Shaping an antibody against a helical surface of a DUF3291 protein

The surface our binder covers is made of helices and a short connecting loop, with exposed hydrophobic side chains bordered by charged and polar ones. It belongs to a DUF3291 domain-containing protein from Bacillales, and the binder is an antibody Fv. All structures and binding effects here come from computation, not measurement.

Target sequence: MFISVTRLHLSGKRKLPGFSLHTLRSTIQLKKAPGLKFSSFNKEGWTTFWTLTVWENKEMMRNYRNTGHHLEAMKASWKLADELEYIHWESGNIPIWDECKRKLHAEYGRG

Starting Fv: VH: QITLKESGPTLVKPTQTLTLTCTFSGFSRKTIYVAISWIRQPPGKALEWLASIYSDDYKVYNPSLKSRLTVTKDTSKNQVVLTMTNMDPVDTATYYCARLDFGTIHYWGQGTLVTVSS VL: DIQMTQSPSSLSTSVGDRVTITCRASQDISSLLAWYQQKPGKAPKLLIYDASNLESGVASRFSGSGSGTDFTFTISSLQPEDVATYFCQQSYTLEITFGQGTKLEIK

This is the structural model for those sequences.
């Protein structure tokens, strides 16, 4: 399985209403994505948001990433954020959130 | 502050391979939706996108030029390298290195003129 | 690929005039369109992203509108420093494409 983890940090609490709307729309689109095996969302305080997606393979994740609707949604969320970080890896198991966060922070030198 | 700079030869003979290096610096909000791209502009003509390489090493090429292009990344050196084979006088252009954030180009290099001539 | 067609190809008008440039996409690109200004001998500069959003530090006389296939770029009151070539660019696909450009001159 192909694991994708994204961490987004909003530049301020004023951005939260706009972010929540984009998150709802993105979640609806994501649930329809071919090859998606699992998804989970994790809120850290008021301004940090984590997304975990698990895909059948790397190509299915890349097909979803390359849709204009997904690009539009992420572009809108990016305007609201001062950090957008990611990590990918392959695994036979769906990871728990502590593992996801440790791996991402290590990739960005925080760990 | 993000900066990009192109380096490489300014004169290339027909049939030779062009190798251009883009060196970039500054704080970066890394995501899989950020790419370094190569775009060229023949004198007095429109911009033509050549290739992009994303933060996760995903590569996309202009379909009409794909057989001639290779793009690679060395993250330890903050460098992206474009290789274009079998150069021809029609390939004479200013070559730009650019940063795409979700497909929009907020940052352009100054460009380098590459002349293809006998 | 997605073809971008700009109109007009060149335009000559007076300081203070309203300028309108259009861009048409060969397919629906939602609002994923940008406008760039390029002065002679220089790299392009981003003015408008996502069809209608003004880039930071860009003068408010510049604006954009449209969605789907038809897009409009407007300068509300032309200034001498606005002499340049203007390009649209779609980002709906990762194989990005540019319009042919519109050369703007002052009479």
């Amino acid at each position: 399985m192909f694991i994708s983890v994204t961490r987004l940090h909003l530049s301020g609490k004023r951005k939260l209403p706009g972010f929540s709307l984009h998150t709802l729309r993105s979640t609806i689109q994501l649930k329809k994505a071919p090859g998606l095996k699992f998804s989970s969302f994790n809120k850290e305080g008021w301004t940090t948001f984590w997304t975990l997606t698990v895909w059948e393979n790397k190509e299915m994740m890349r097909n979803y990433r390359n849709t204009g609707h997904h690009l539009e949604a992420m572009k809108a969320s990016w305007k609201l954020a001062d950090e957008l970080e990611y990590i990918h890896w392959e695994s036979g198991n769906i990871p728990i959130w502590d593992e996801c966060k440790r791996k991402l922070h290590a990739e960005y030198g925080r760990g | 502050q993000i900066t990009l700079k192109e380096s490489g030869p300014t004169l290339v003979k027909p049939t030779q391979t062009l190798t251009l290096t883009c060196t970039f610096s500054g704080f970066s909000r890394k995501t899989i939706y950020v790419a370094i791209s190569w775009i060229r502009q023949p004198p007095g003509k429109a911009l033509e996108w050549l290739a992009s390489i994303y933060s996760d090493d995903y590569k996309v090429y202009n379909p009409s030029l794909k057989s001639r292009l290779t793009v690679t990344k060395d993250t330890s050196k903050n460098q992206v390298v474009l290789t274009m084979t079998n150069m021809d006088p029609v390939d004479t252009a200013t070559y730009y290195c650019a940063r795409l954030d979700f497909g929009t180009i907020h940052y352009w290099g100054q460009g380098t003129l590459v002349t293809v001539s006998s | 690929d997605i073809q971008m067609t700009q109109s007009p190809s060149s335009l000559s008008t007076s300081v203070g005039d309203r300028v309108t440039i259009t861009c048409r996409a060969s397919q629906d690109i939602s609002s994923l369109l940008a406008w760039y200004q390029q002065k002679p001998g220089k790299a392009p500069k981003l003015l408008i992203y996502d069809a209608s959003n003004l880039e930071s530090g860009v003068a408010s006389r510049f604006s954009g509108s449209g969605s789907g296939t038809d897009f409009t770029f407007t300068i509300s009151s032309l200034q001498p420093e606005d002499v340049a070539t203007y390009f649209c660019q779609q980002s709906y696909t990762l194989e990005i494409t540019f319009g042919q450009g519109t050369k703007l001159e002052i009479k």

The prefixes H: and L: mark the antibody's heavy and light chains, and unprefixed residues belong to the target. Numbering is sequential along each chain and follows no antibody scheme. Each mutant is built on the running best, initially the starting Fv, and compared with it.

We begin with H:p.Arg29Val, H:p.Lys30Ser and H:p.Phe102Met. In CDR-H1, H:Arg29 hydrogen-bonds to the backbone of Trp78 and Ala81, while H:Lys30 rests against Tyr108. In CDR-H3, H:Phe102 lies against Met74, Lys75 and Trp78. The variant's predicted affinity decreases, and we keep the starting Fv. The modelled complex is too uncertain to show which mutation is responsible.

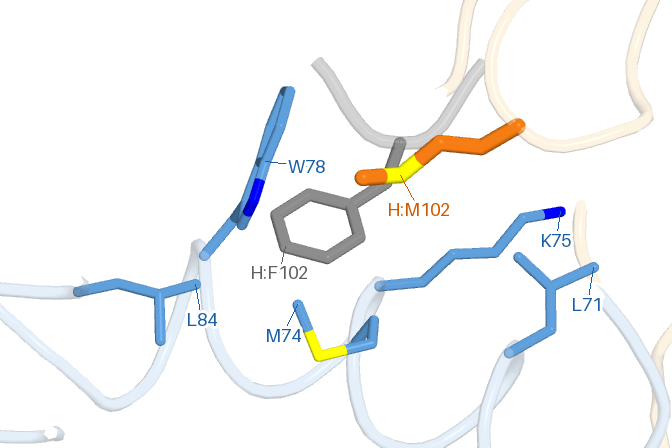
H:p.Phe102Met beside Leu71, Met74, Lys75 and Trp78, with the old side chain gray, the new one orange and target residues blue. The close-ups each come from a single predicted structure, whose polar contacts are dashed; some don't hold up in repeat predictions, and the text doesn't count them.

Next is H:p.Ile32Pro in CDR-H1, where the isoleucine touches Arg65 and Tyr86 and its backbone hydrogen-bonds to Arg65. Predicted affinity rises far above the running best, and we carry the proline forward. It touches the same two residues, but the backbone bond moves to Asn66. Nearby, H:Tyr33 trades His70 for Asn66, and the backbone of H:Asp56 gains a bond to Arg62. Proline restricts backbone rotation, so it may hold the loop in a shape that suits this helix.

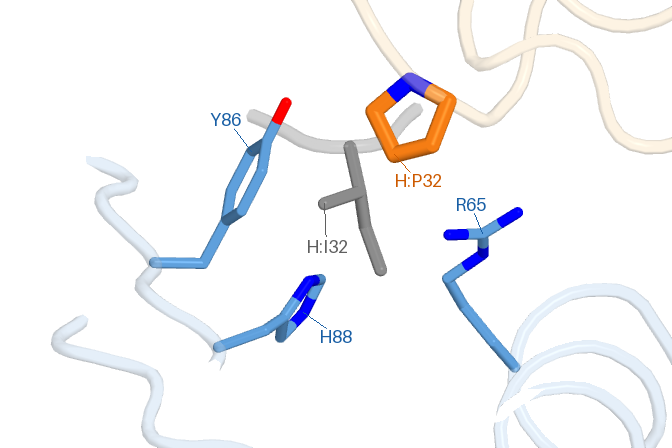
H:p.Ile32Pro beside Arg65, Tyr86 and His88.

Consider L:p.Ser91Gly, which removes a CDR-L3 side chain that only grazes Leu71. It leaves predicted binding about the same and is not kept. Glycine is equally peripheral, suggesting that the serine hydroxyl contributes little.

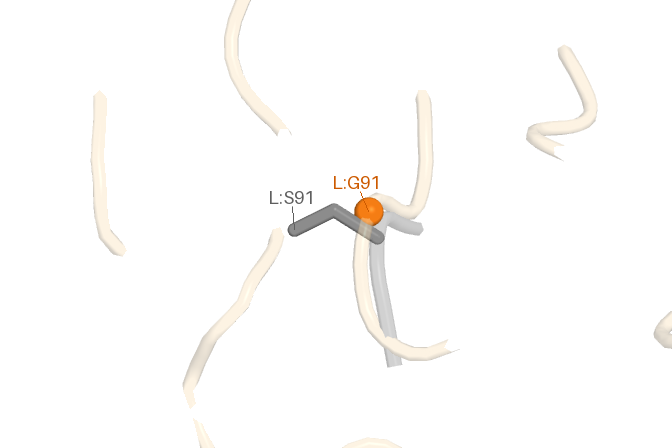
L:p.Ser91Gly, with no target residue close enough to draw.

H:p.Phe102Val replaces the ring that now spans Leu71, Met74, Lys75 and Trp78. The mutation severely compromises predicted affinity and is dropped. No reliable binding arrangement emerges, but a short, branched valine plausibly cannot cover such a broad patch.

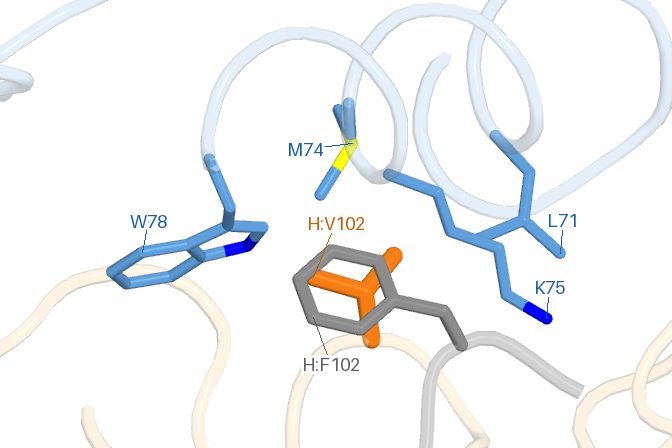
H:p.Phe102Val among Leu71, Met74, Lys75 and Trp78.

Now combine H:p.Pro32Ile, H:p.Tyr33Phe and H:p.Phe102Tyr. The proline contacts Arg65, Asn66 and Tyr86; H:Tyr33 touches Arg65 and Asn66 and shares Leu71 and Met74 with H:Phe102. The variant's computed affinity decreases sharply, so the running best stands. Its placement is uncertain. Losing the helpful proline is a reasonable suspect, although this mutant cannot separate the three changes.

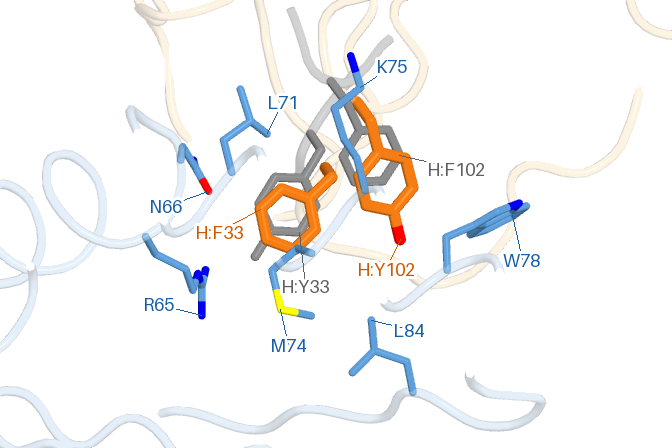
H:p.Phe102Tyr and H:p.Tyr33Phe with Arg65, Asn66, Leu71, Met74 and Lys75.

L:p.Tyr92His alters a CDR-L3 residue that lies against Gly68 and His69 and shares a backbone-to-backbone hydrogen bond with Gly68. Affinity is expected to sink far below the running best, and the tyrosine stays. The new contacts cannot be assigned. Since histidine could make the same backbone bond, the larger, less polar tyrosine ring probably matters in itself.

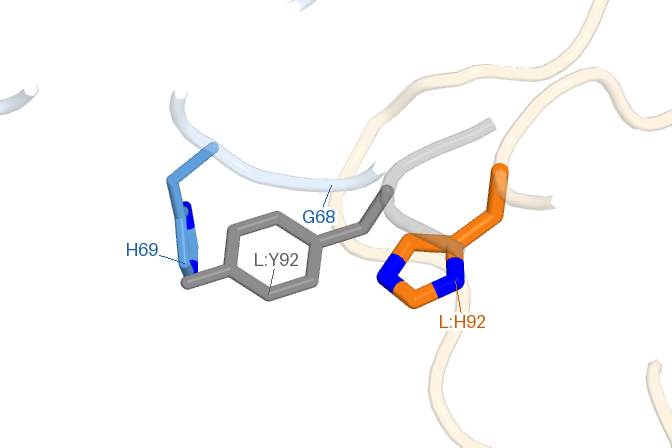
L:p.Tyr92His beside Gly68 and His69.

Consider H:p.Tyr33Phe and H:p.Phe102Tyr together with L:p.Glu95Pro. Both old rings touch Leu71 and Met74, while L:Glu95 in CDR-L3 makes no lasting target contact. The combination improves predicted binding and becomes the running best. H:Phe33 retains all four neighbours of the tyrosine, so that hydroxyl appears dispensable. H:Tyr102 holds Leu71, Met74 and Lys75 but leaves Trp78, and H:Tyr58 gains a hydrogen bond to Asn63. L:Pro95 stays off the target, so any effect it has is presumably indirect. This comparison credits only the set.

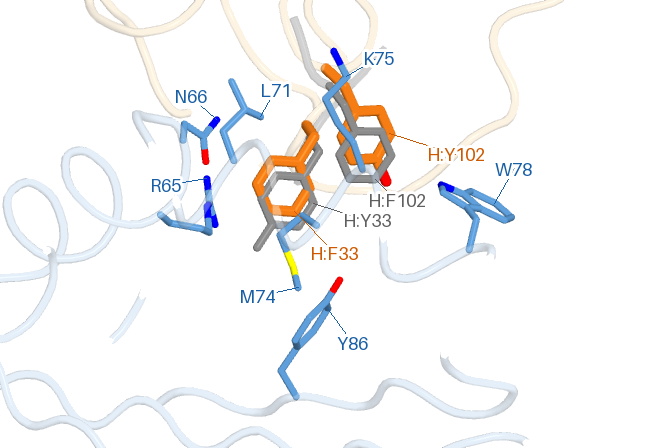
H:p.Tyr33Phe and H:p.Phe102Tyr with Arg65, Asn66, Leu71, Met74, Lys75 and Trp78.

The next mutant carries H:p.Arg29Lys, H:p.Tyr102Gln and L:p.Ser91Tyr. Beforehand, H:Arg29 touches Trp78, H:Tyr102 covers the patch around Met74, and L:Ser91 brushes Leu71. These mutations greatly compromise predicted affinity and are discarded. Without a dependable structure, we can only suggest that polar glutamine replaces the ring poorly, or that the added light-chain tyrosine crowds the interface.

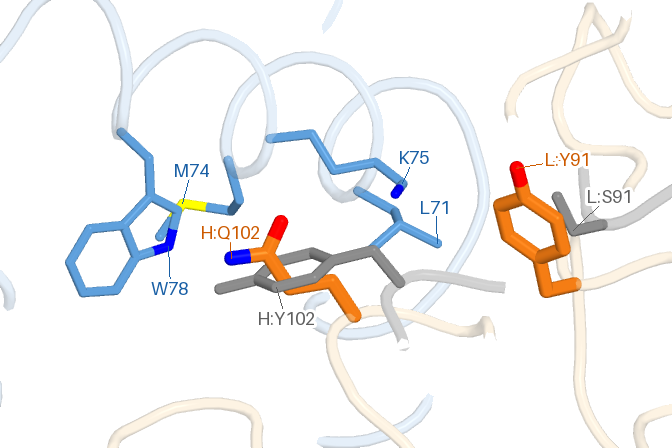
H:p.Tyr102Gln and L:p.Ser91Tyr near Leu71, Met74, Lys75 and Trp78.

H:p.Pro32Ile, on its own, removes the proline that touches Arg65 and Tyr86 and bonds through its backbone to Asn66. The variant's predicted affinity decreases steeply, and we retain proline. Isoleucine keeps only the Arg65 contact. The exchange has now favored proline in two backgrounds, supporting the idea that loop geometry matters more here than hydrophobic bulk.

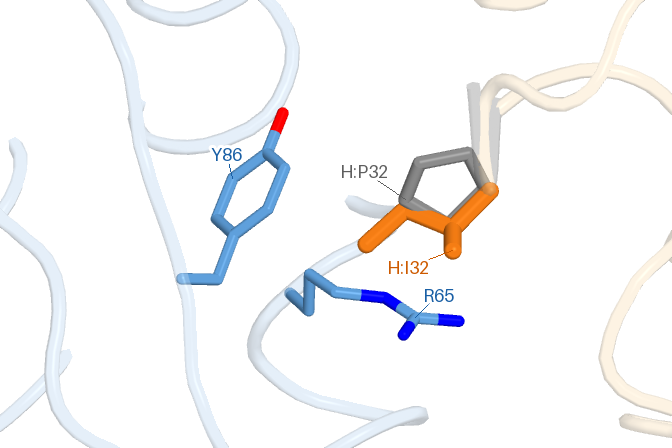
H:p.Pro32Ile beside Arg65 and Tyr86.

H:p.Tyr102Phe takes just the hydroxyl from the ring lying on Leu71, Met74 and Lys75. Modelled affinity sinks below the running best, so tyrosine remains. Phenylalanine regains Trp78, and H:Thr104 recovers a hydrogen bond to Lys75, while L:Leu32 loses touch with that lysine. This isolates a benefit from the hydroxyl, though the contacts do not clearly explain it.

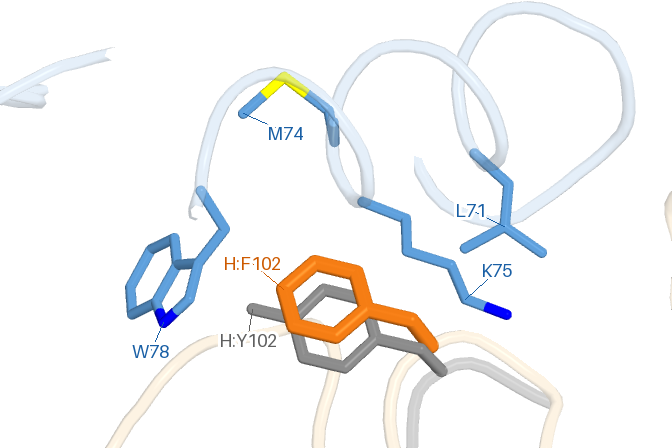
H:p.Tyr102Phe among Leu71, Met74, Lys75 and Trp78.

Consider H:p.Asp56Gln, L:p.Ser30Tyr and L:p.Ser91Leu. H:Asp56 in CDR-H2 forms salt bridges with Arg62 and Arg65, L:Ser30 in CDR-L1 hydrogen-bonds to Glu72, and L:Ser91 skims Leu71. The set greatly worsens predicted binding and is rejected. The mutant has no well-defined position on the target. Neutral glutamine cannot form salt bridges, and the two enlarged side chains may not fit; any of these could contribute.

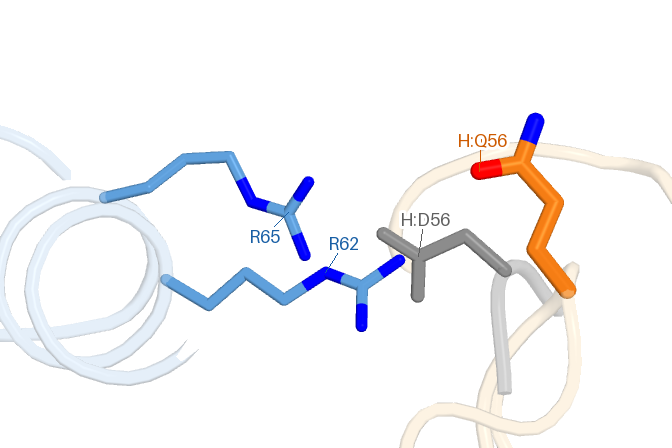
H:p.Asp56Gln beside Arg62 and Arg65, with the mutant laid onto the earlier design's pose.

Now take H:p.Phe33Tyr, H:p.Tyr58Ala and H:p.Tyr102Trp. H:Phe33 and H:Tyr102 share Leu71 and Met74, while H:Tyr58 in CDR-H2 lies along Arg62 and Asn66 and bonds to Asn63. The mutations badly compromise computed affinity, and none is kept. The new contacts are unresolved. Alanine gives up a whole ring against the helix, and tryptophan may be too large for its site, but neither is tested alone.

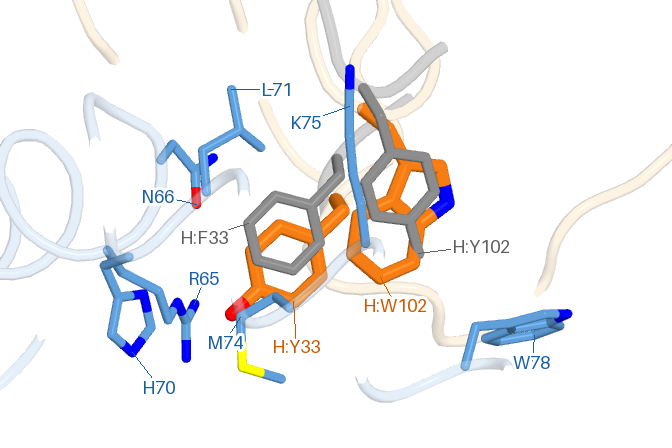
H:p.Phe33Tyr and H:p.Tyr102Trp with Arg65, Asn66, His70, Leu71, Met74 and Lys75.

H:p.Arg29Ala, H:p.Tyr102Met and L:p.Leu32Asn replace, respectively, a contact with Trp78, the ring over Met74, and a CDR-L1 leucine against Glu72 and Lys75. The variant's expected affinity decreases greatly, leaving the running best unchanged. No trustworthy complex is obtained. Flexible methionine may be a poor substitute for a flat ring, and asparagine offers less nonpolar surface than leucine.

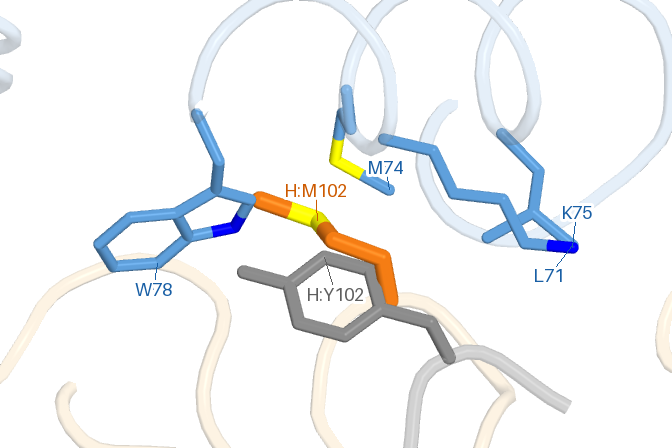
H:p.Tyr102Met among Leu71, Met74, Lys75 and Trp78.

Another mutant joins H:p.Tyr102Phe, L:p.Leu32Phe and L:p.Leu94Ala. H:Tyr102 and L:Leu32 both touch Lys75, whereas L:Leu94 in CDR-L3 scarcely reaches Thr67. Predicted affinity sinks far below the running best, and we set the mutant aside. Its binding geometry is unclear. Removing the hydroxyl is already unfavorable alone, and a bulky ring at L:32 may add to the cost.

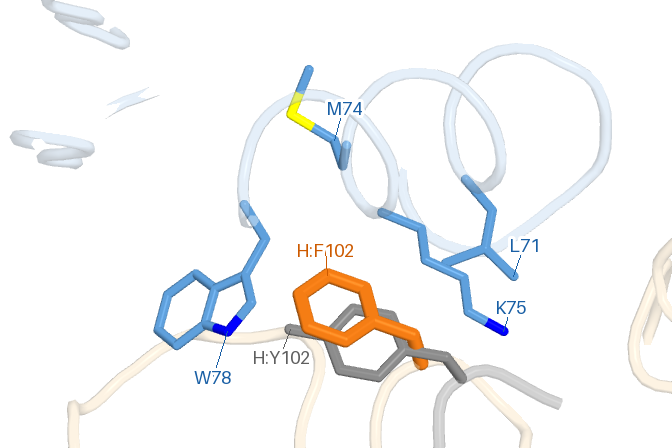
H:p.Tyr102Phe beside Leu71, Met74, Lys75 and Trp78.

Consider H:p.Thr31Asn, L:p.Ser91Gly and L:p.Leu94Ala. H:Thr31 in CDR-H1 now has no persistent target contact, and the two light-chain residues only brush Leu71 and Thr67, respectively. Together the mutations improve predicted binding, and all three are carried forward. None makes a new contact, and L:Leu32 loses Lys75, so the contacts do not explain the gain. Smaller CDR-L3 side chains might let the loop settle better, although the glycine alone was neutral in an earlier background.

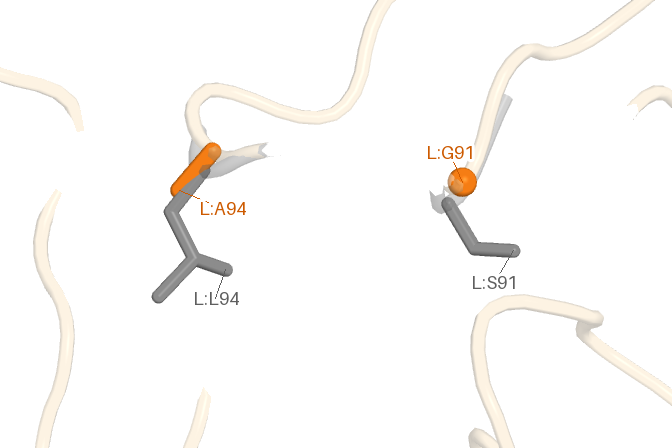
L:p.Ser91Gly and L:p.Leu94Ala, with no target residue close enough to draw.

L:p.Ser30His replaces the serine that hydrogen-bonds to Glu72. The mutation strongly compromises predicted affinity, and the serine stays. Yet histidine touches and hydrogen-bonds to both His69 and Glu72, so the contacts alone would mislead us. Burying a larger polar group may cost more than the new bonds repay.

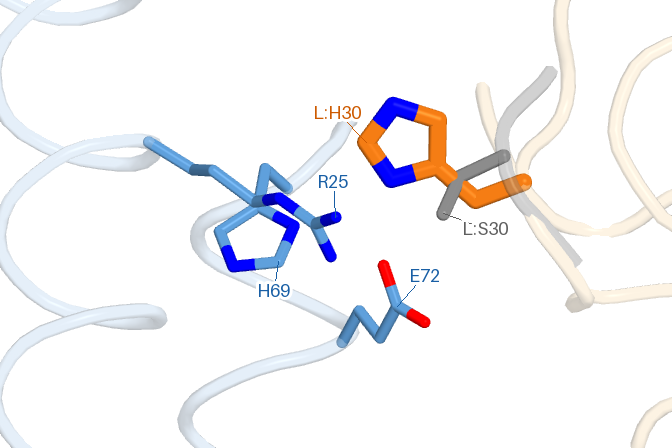
L:p.Ser30His near Arg25, His69 and Glu72.

The best design overall carries H:p.Thr31Asn, H:p.Ile32Pro, H:p.Tyr33Phe, H:p.Phe102Tyr, L:p.Ser91Gly, L:p.Leu94Ala and L:p.Glu95Pro. It is predicted to bind far better than the starting Fv, and its interface is modelled with confidence.

Final Fv: VH: QITLKESGPTLVKPTQTLTLTCTFSGFSRKNPFVAISWIRQPPGKALEWLASIYSDDYKVYNPSLKSRLTVTKDTSKNQVVLTMTNMDPVDTATYYCARLDYGTIHYWGQGTLVTVSS VL: DIQMTQSPSSLSTSVGDRVTITCRASQDISSLLAWYQQKPGKAPKLLIYDASNLESGVASRFSGSGSGTDFTFTISSLQPEDVATYFCQQGYTAPITFGQGTKLEIK

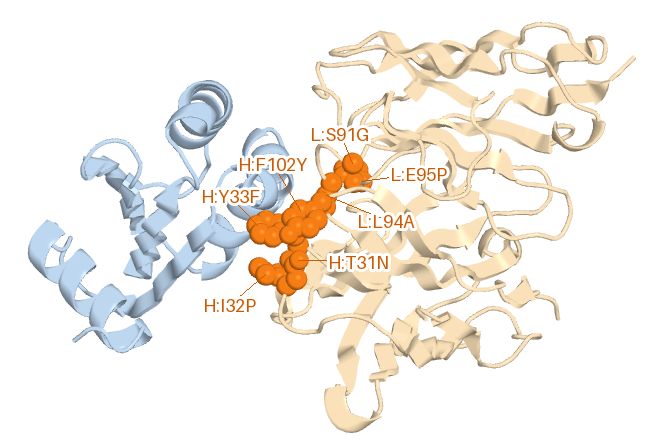
The whole final complex, with the target pale blue, the binder pale orange and side chains that differ from the start as orange spheres.

What does this target want from a binder? The predictions most clearly favor proline at H:32, against Arg65 and Asn66, and tyrosine at H:102, over Leu71, Met74 and Lys75. Single mutations support both. A second ring at H:33, phenylalanine in the best design, bridges these two sites. The favored interface also keeps acidic H:Asp56 against Arg62 and Arg65, aromatic H:Tyr58 along the same helix, nonpolar L:Leu32 against Glu72, and acidic L:Asp50 paired with Lys75, although none of these is tested alone.

In the light chain, the predictions further favor tyrosine at L:92 against Gly68 and His69, and a small serine at L:30 bonding to Glu72. Small residues at L:91 and L:94 are favored only as part of a combination. The substitutions to avoid are isoleucine at H:32, valine at H:102, and histidine at L:30 or L:92. Combinations that strip away interface rings or enlarge L:30, L:32 or L:91 also fare poorly, and extra contacts alone do not guarantee better predicted binding.